A glutamate on a beta strand, the only acidic residue in the site, sat amid the surface that this nanobody was modelled against on a DUF2190 family protein from Burkholderiaceae. Nobody measured binding here; all structures and outcomes are computed predictions.

Target: MKNYIQDGDILTVTLAKDVNSGDLVLLGSSKTPAVAYGSYAANVPGEYALDGVFELPAVAADAAIVGDAAYFDVAAGTVTAKADGNTPVGIYADVKRANVGVARVRLLRTQ

Starting nanobody: DVQLVESGGGLVQPGGSLRLSCAASGFTSSINIMGWFRQAPGKEREFIGAINVGSGNTYYEVSEKGRFTISRDNSKNTLYLQMNSLRPEDTAVYYCAALARIGLFRWKQYWGQGTLVTVSS

The two are predicted to dock like this:
């Protein structure tokens, strides 16, 4: 008998806010990072990826190398290299050069 | 595609103020973030600050906080940079940039052609 229900890579989640495809959100009290597969109105169930490497909006001024810690500034809606006041969401999966508005991020595995 | 056109550059005396505009056209509904950069002669392009189009929240490179203010008119798809207390070292070409969604998990950064600001007595 198995206690397996589904793969943990994707969750169906209902959030109380509008979400656009490709947005990073922080789930629950653990602030678990997830990326939206589609655009969802507030209170509509949606699918969110919890694992993988994603290209995400990022603070253009920041520079980083592969493996540097990546954080999320909820107010700006951007990945940042600055830890203070921001939530850890993974690591930079590729070199992030200054003045580039995106970064590749491998999502934090919280298990 | 997205097109960006800056305006409002010119000659200004030290201590003066200037307001730059950036008009966006094309697929403007796909724009997630808009921001300002500048490039002084002989220097690398540097980030000034940006606004998240959805939330209206702004963020700035620390060295520019307090003198420069970014705002956006959603109805006109126009980004603004209010520059106060200008100094000769603020002389640069100022660029508007936009980060737009172009597919599932795909983004593209677009640039304007720039507007020259000269601060000199």
């Amino acid at each position: 008998m198995k206690n397996y229900i589904q793969d943990g890579d994707i969750l169906t989640v209902t959030l109380a806010k509008d979400v656009n495809s490709g947005d990073l959100v922080l789930l629950g009290s653990s602030k678990t990072p997830a990326v939206a597969y589609g655009s969802y109105a507030a209170n509509v169930p949606g699918e969110y990826a919890l694992d993988g490497v994603f290209e995400l909006p990022a603070v253009a001024a920041d520079a980083a190398i592969v493996g540097d810690a990546a954080y999320f500034d909820v107010a700006a809606g951007t990945v940042t290299a600055k830890a203070d006041g921001n939530t850890p969401v993974g690591i930079y999966a590729d070199v992030k050069r200054a003045n580039v508005g995106v970064a590749r991020v491998r999502l934090l595995r919280t298990q | 595609d997205v097109q960006l056109v800056e305006s409002g550059g010119g000659l200004v005396q030290p201590g003066g103020s200037l307001r730059l505009s950036c008009a966006a056209s094309g697929f403007t509904s796909s724009i997630n973030i808009m921001g300002w950069f500048r490039q002084a002669p002989g220097k690398e392009r540097e980030f000034i600050g940006a606004i998240n189009v959805g939330s209206g929240n702004t963020y700035y490179e620390v060295s520019e906080k307090g003198r420069f203010t970014i705002s956006r008119d959603n109805s006109k798809n126009t980004l603004y940079l209010q520059m106060n207390s200008l100094r000769p070292e603020d002389t640069a070409v100022y660029y508007c940039a936009a980060l737009a969604r172009i597919g599932l998990f795909r983004w593209k950064q677009y640039w304007g052609q720039g507007t020259l600001v000269t601060v000199s007595s």

Numbering runs sequentially along each chain, without an antibody scheme. At the start, binder W107 in CDR3 hydrogen-bonded to the backbone of that glutamate, target E55, while binder L99 and F105 covered nearby hydrophobic patches. CDR2 lay against target A75 and A76, and the binder's framework residues F37, R45 and F47 met the loops carrying target A60 and N99. Each design was made from the best so far, the incumbent, and all mutations were in the binder.

I33P+S55D was a large predicted loss for binding. I33 in CDR1 had only grazed target P57 and T78, and S55 in CDR2 had grazed target A75, yet the mutant could not be placed reliably. Proline may have distorted the backbone, or aspartate may have put charge against a nonpolar surface.

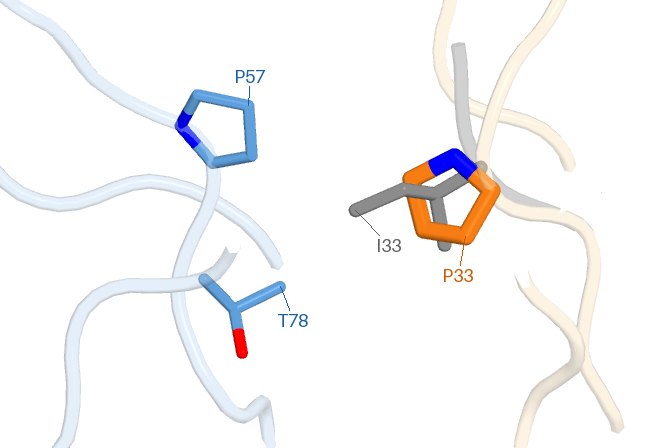
I33P beside target P57 and T78, with the old side chain gray, the new one orange and target residues blue. In every panel, a dashed line is a polar contact in that particular model; only those that persist from model to model count as bonds in the text.

With L99D+F105Y, predicted binding deteriorated sharply versus the incumbent. Binder L99 had rested on target P57, G101 and V102, and F105 on target G22, V35, Y37 and F54; afterwards, no credible complex emerged. Both mutations added polar groups at greasy contacts, where shedding water is costly, so either could have been responsible.

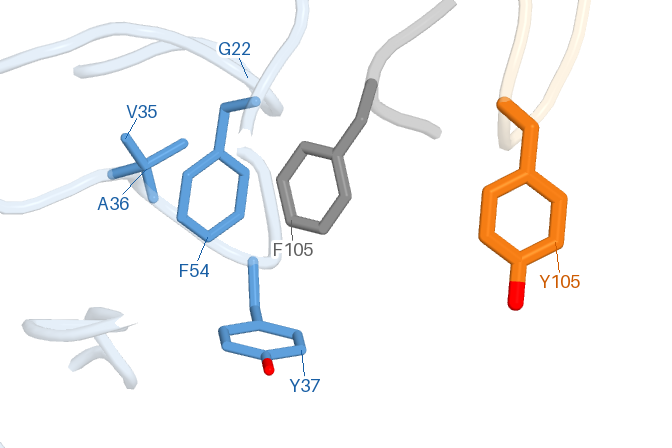
F105Y, laid onto the earlier pose, with target G22, V35, Y37 and F54.

Predicted binding after N57F+L99T was greatly reduced, and the docking became uncertain. Binder N57 had hydrogen-bonded to the backbone of target A75, which a phenylalanine side chain cannot do. Threonine at 99 offered less reach and less nonpolar surface toward target P57 and V102. This design could not separate the two effects.

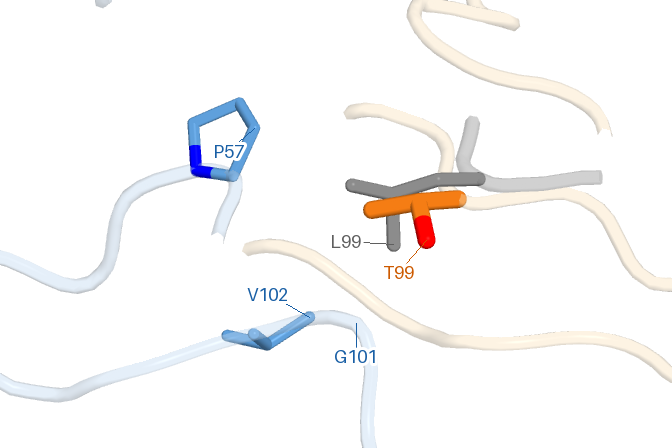
L99T with target P57, G101 and V102.

R101N was a heavy loss for modelled binding. This CDR3 arginine had only brushed target N20, S21 and D23, so its contacts hardly explain why the nanobody no longer had a dependable placement.

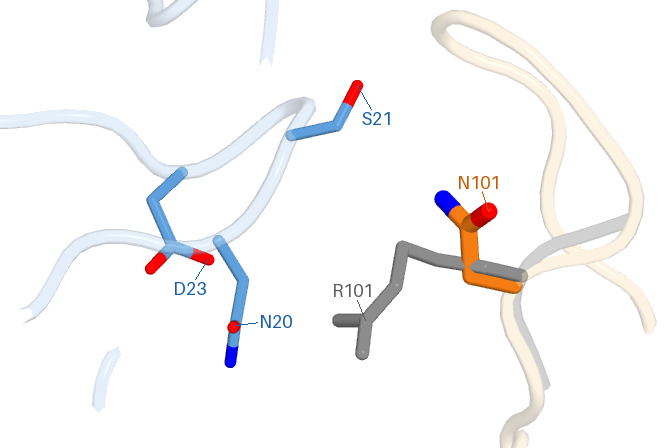
R101N near target N20, S21 and D23.

With F105I, computed binding fell far below the incumbent's, leaving no convincing pose. Isoleucine kept the position hydrophobic, so greasiness alone was apparently insufficient. A flat ring probably fitted against target V35, Y37 and F54 better than a short, branched chain.

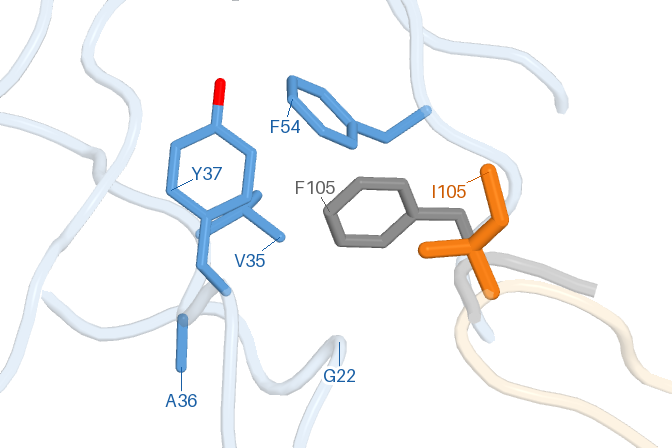
F105I with target G22, V35, Y37 and F54.

Expected binding after N57S+Q109E was reduced. Serine preserved the contact and hydrogen bond with target A75. Binder Q109 had bonded to the backbones of target N99 and G101, whereas glutamate kept only the G101 bond. Losing the amide's hydrogen-bond donor is a plausible cause, though the mutations were not tested apart.

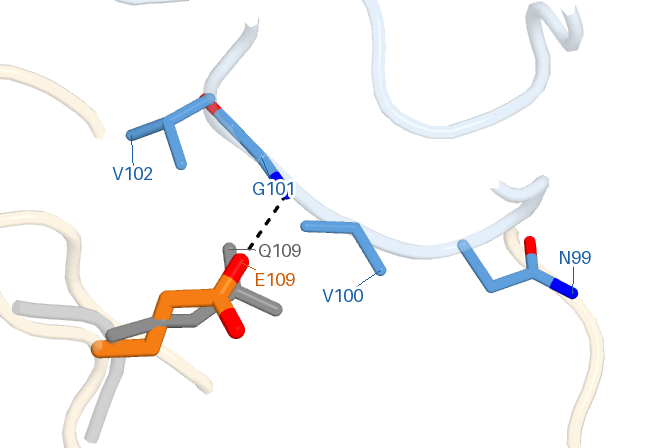
Q109E beside the target stretch from N99 to V102.

N52H+F105W was a major predicted loss, with no trustworthy binding geometry. Binder N52 had touched target A76 and hydrogen-bonded to its backbone. Histidine may have missed that bond, or tryptophan may have been too bulky for the patch around target V35 and F54.

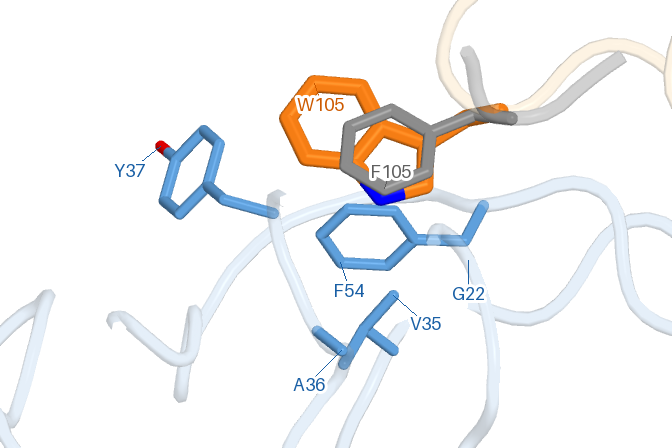
F105W with target G22, V35, Y37 and F54.

With N32A, predicted binding improved over the incumbent. The CDR1 asparagine had made only glancing contact with target P57, and alanine made no consistent contact, so the interface offers no clear explanation. N32A was carried forward.

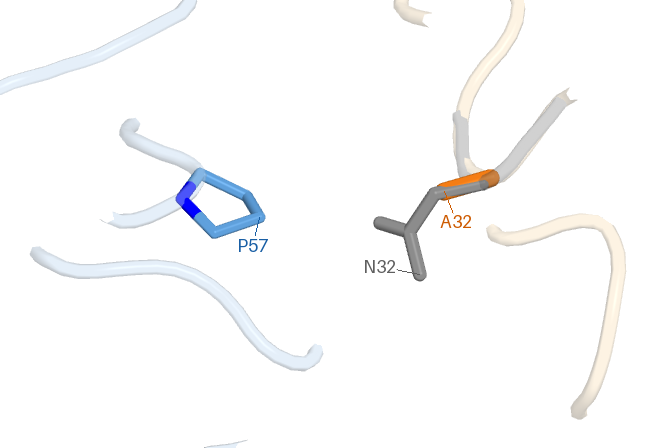
N32A near target P57.

Modelled binding after Q109I was much reduced, and the complex lost its definition. An isoleucine side chain cannot make either of glutamine's hydrogen bonds to the backbone of target N99 and G101, which suggests that this loop needed a polar partner.

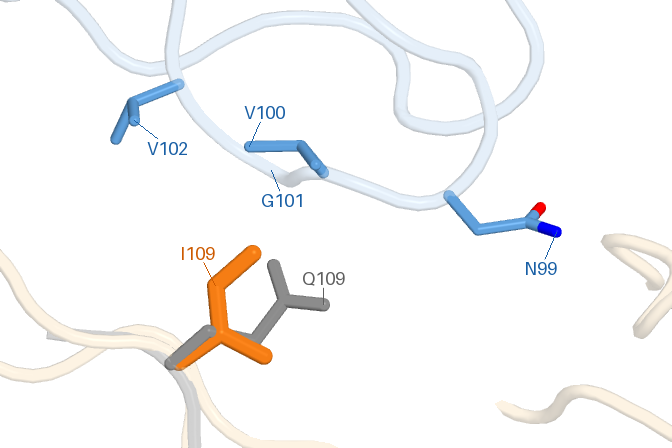
Q109I, superimposed on the earlier pose, with target N99 through V102.

Y59R was a large loss for computed binding. In the incumbent, this CDR2 tyrosine lay against target A76 and T78, while arginine found no lasting partner. The nanobody shifted, separating binder F47 from target A60 and breaking a salt bridge the incumbent had between binder R101 and target D23. The ring may have helped set the overall orientation.

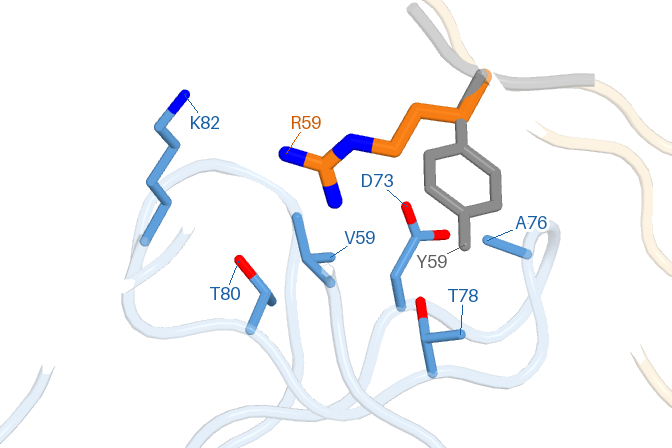
Y59R with target V59, D73, A76, T78, T80 and K82.

With S55N, expected binding rose above the incumbent's. Serine had scarcely reached target A75, whereas asparagine hydrogen-bonded to its backbone. Alanine offers polar partners only through its main chain, and the longer amide probably bridged the gap. S55N joined N32A in the incumbent.

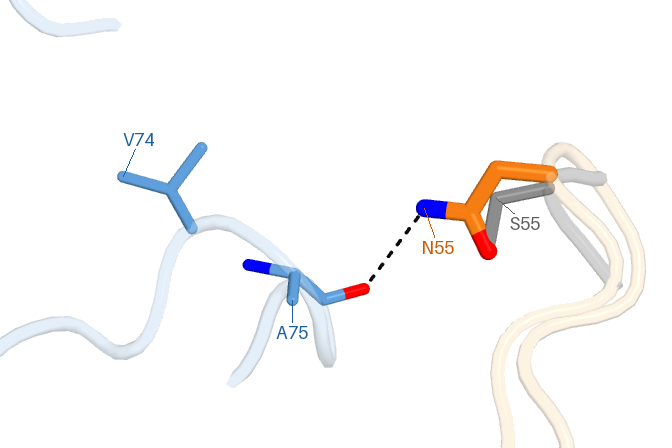
S55N beside target V74 and A75.

Predicted binding after Y59G was severely reduced. Removing the side chain erased the packing against target A76 and T78 and put nothing in its place. Together with the arginine result, this pointed to a need for the tyrosine's broad contact surface.

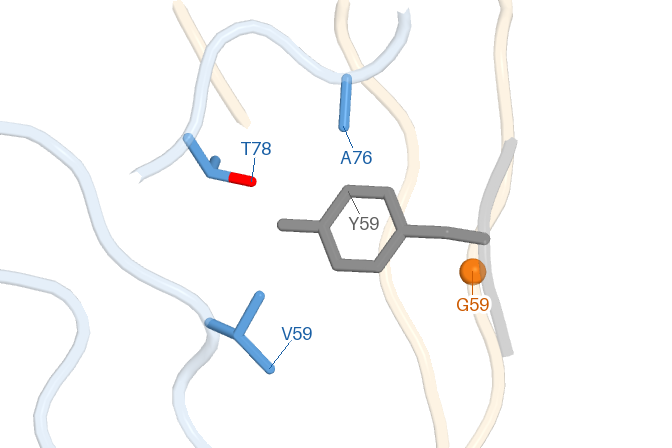
Y59G with target V59, A76 and T78.

Q109H was a steep predicted loss, and the nanobody's position became unreliable. Histidine can form hydrogen bonds, so polarity alone did not seem to satisfy the backbone of target N99 and G101. Glutamine's flexible reach and amide geometry probably mattered too.

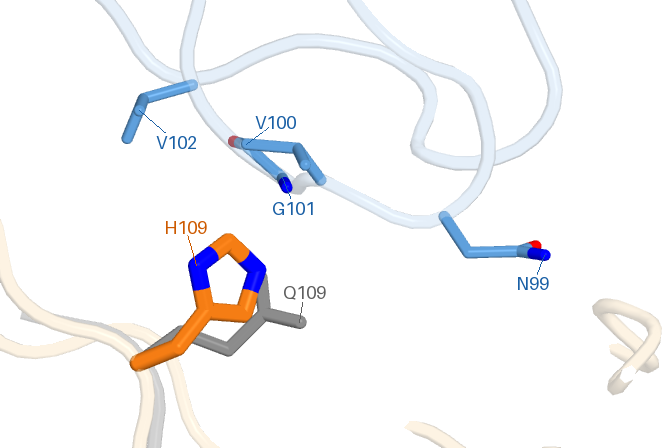
Q109H with target N99, V100, G101 and V102.

With N57Y+R101Y, modelled binding improved over the incumbent. Binder Y57 gave up the hydrogen bond to target A75 but lay across both A75 and A76. Binder Y101 covered target S21 and G22, where arginine had by then been resting on S21 alone. Such small residues leave shallow surfaces that plausibly suit aromatic rings.

Elsewhere, binder R106 gained packing and a salt bridge with target E55, while also approaching the like-charged target R104. Three contacts disappeared: binder Y59 with target T78, binder L104 with target Y37, and binder F105 with target G22. Neither mutation can take sole credit, and both were carried forward.

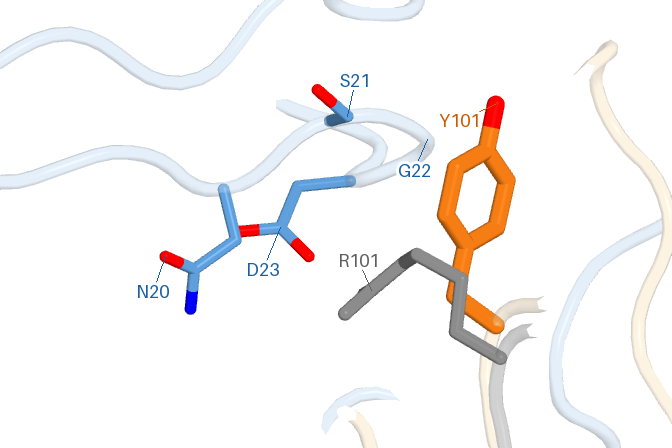
R101Y with target N20, S21, G22 and D23.

Computed binding after Y57F was essentially unchanged. Phenylalanine covered target A75 and A76 just as tyrosine had, suggesting that the hydroxyl contributed little. The incumbent kept Y57.

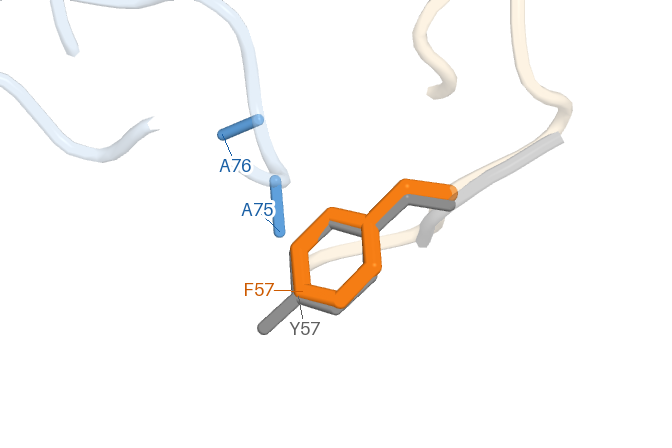
Y57F beside target A75 and A76.

Y57K+L99T was a large loss for predicted binding, with no well-defined complex. Lysine replaced the ring on target A75 and A76 with a flexible, charged chain, and threonine shortened the side chain facing target P57 and V102. Every design that replaced binder L99 fared badly, but each carried a second mutation.

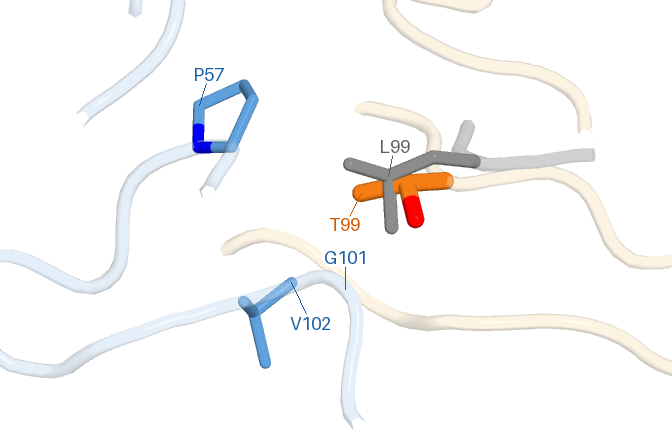
L99T facing target P57, G101 and V102.

With F105S, expected binding deteriorated versus the incumbent. Serine gained a hydrogen bond to the backbone of target E55, which apparently did not repay the lost packing on target V35, Y37 and F54. The drop was milder than with earlier mutations here, but the surrounding binder had changed, so serine was not necessarily the better substitute.

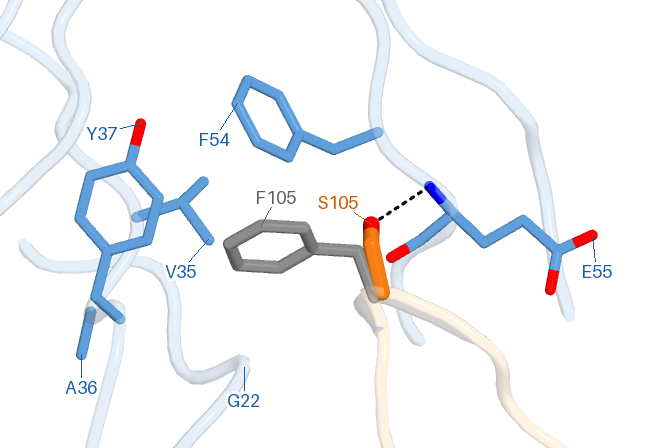
F105S with target V35, Y37, F54 and E55.

The best design overall was N32A+S55N+N57Y+R101Y. Its predicted binding was far better than that of the starting nanobody, and its interface was modelled with confidence.

Final nanobody: DVQLVESGGGLVQPGGSLRLSCAASGFTSSIAIMGWFRQAPGKEREFIGAINVGNGYTYYEVSEKGRFTISRDNSKNTLYLQMNSLRPEDTAVYYCAALAYIGLFRWKQYWGQGTLVTVSS

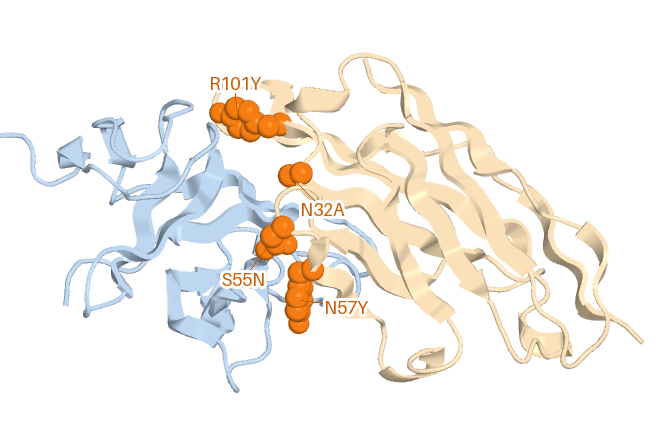
The whole final complex, with the target pale blue, the binder pale orange and side chains that differ from the start as orange spheres.

For this target, the predictions favored a hydrophobic CDR3 core: binder F105 on target V35, Y37 and F54, and probably binder L99 on target P57, G101 and V102. Binder W107 and R106 engaged target E55, and the framework met target A60, A61 and N99, although none of those binder positions was mutated.

Around that core, they favored rings over the target's small residues: tyrosine at binder 59 and, on the evidence of a paired change, tyrosines at 57 and 101, with phenylalanine serving equally at 57. Exposed target backbone suited neutral amides, namely binder N55 at target A75, binder Q109 at target G101 and, less certainly, binder N52 at target A76. Alanine was preferred to asparagine at binder 32, for no evident contact reason.

The predictions argued against replacing binder Y59, F105 or Q109, and against asparagine at 101. Polar residues at binder 99 and the I33P+S55D pair also looked worth avoiding, though that evidence came only from double mutants.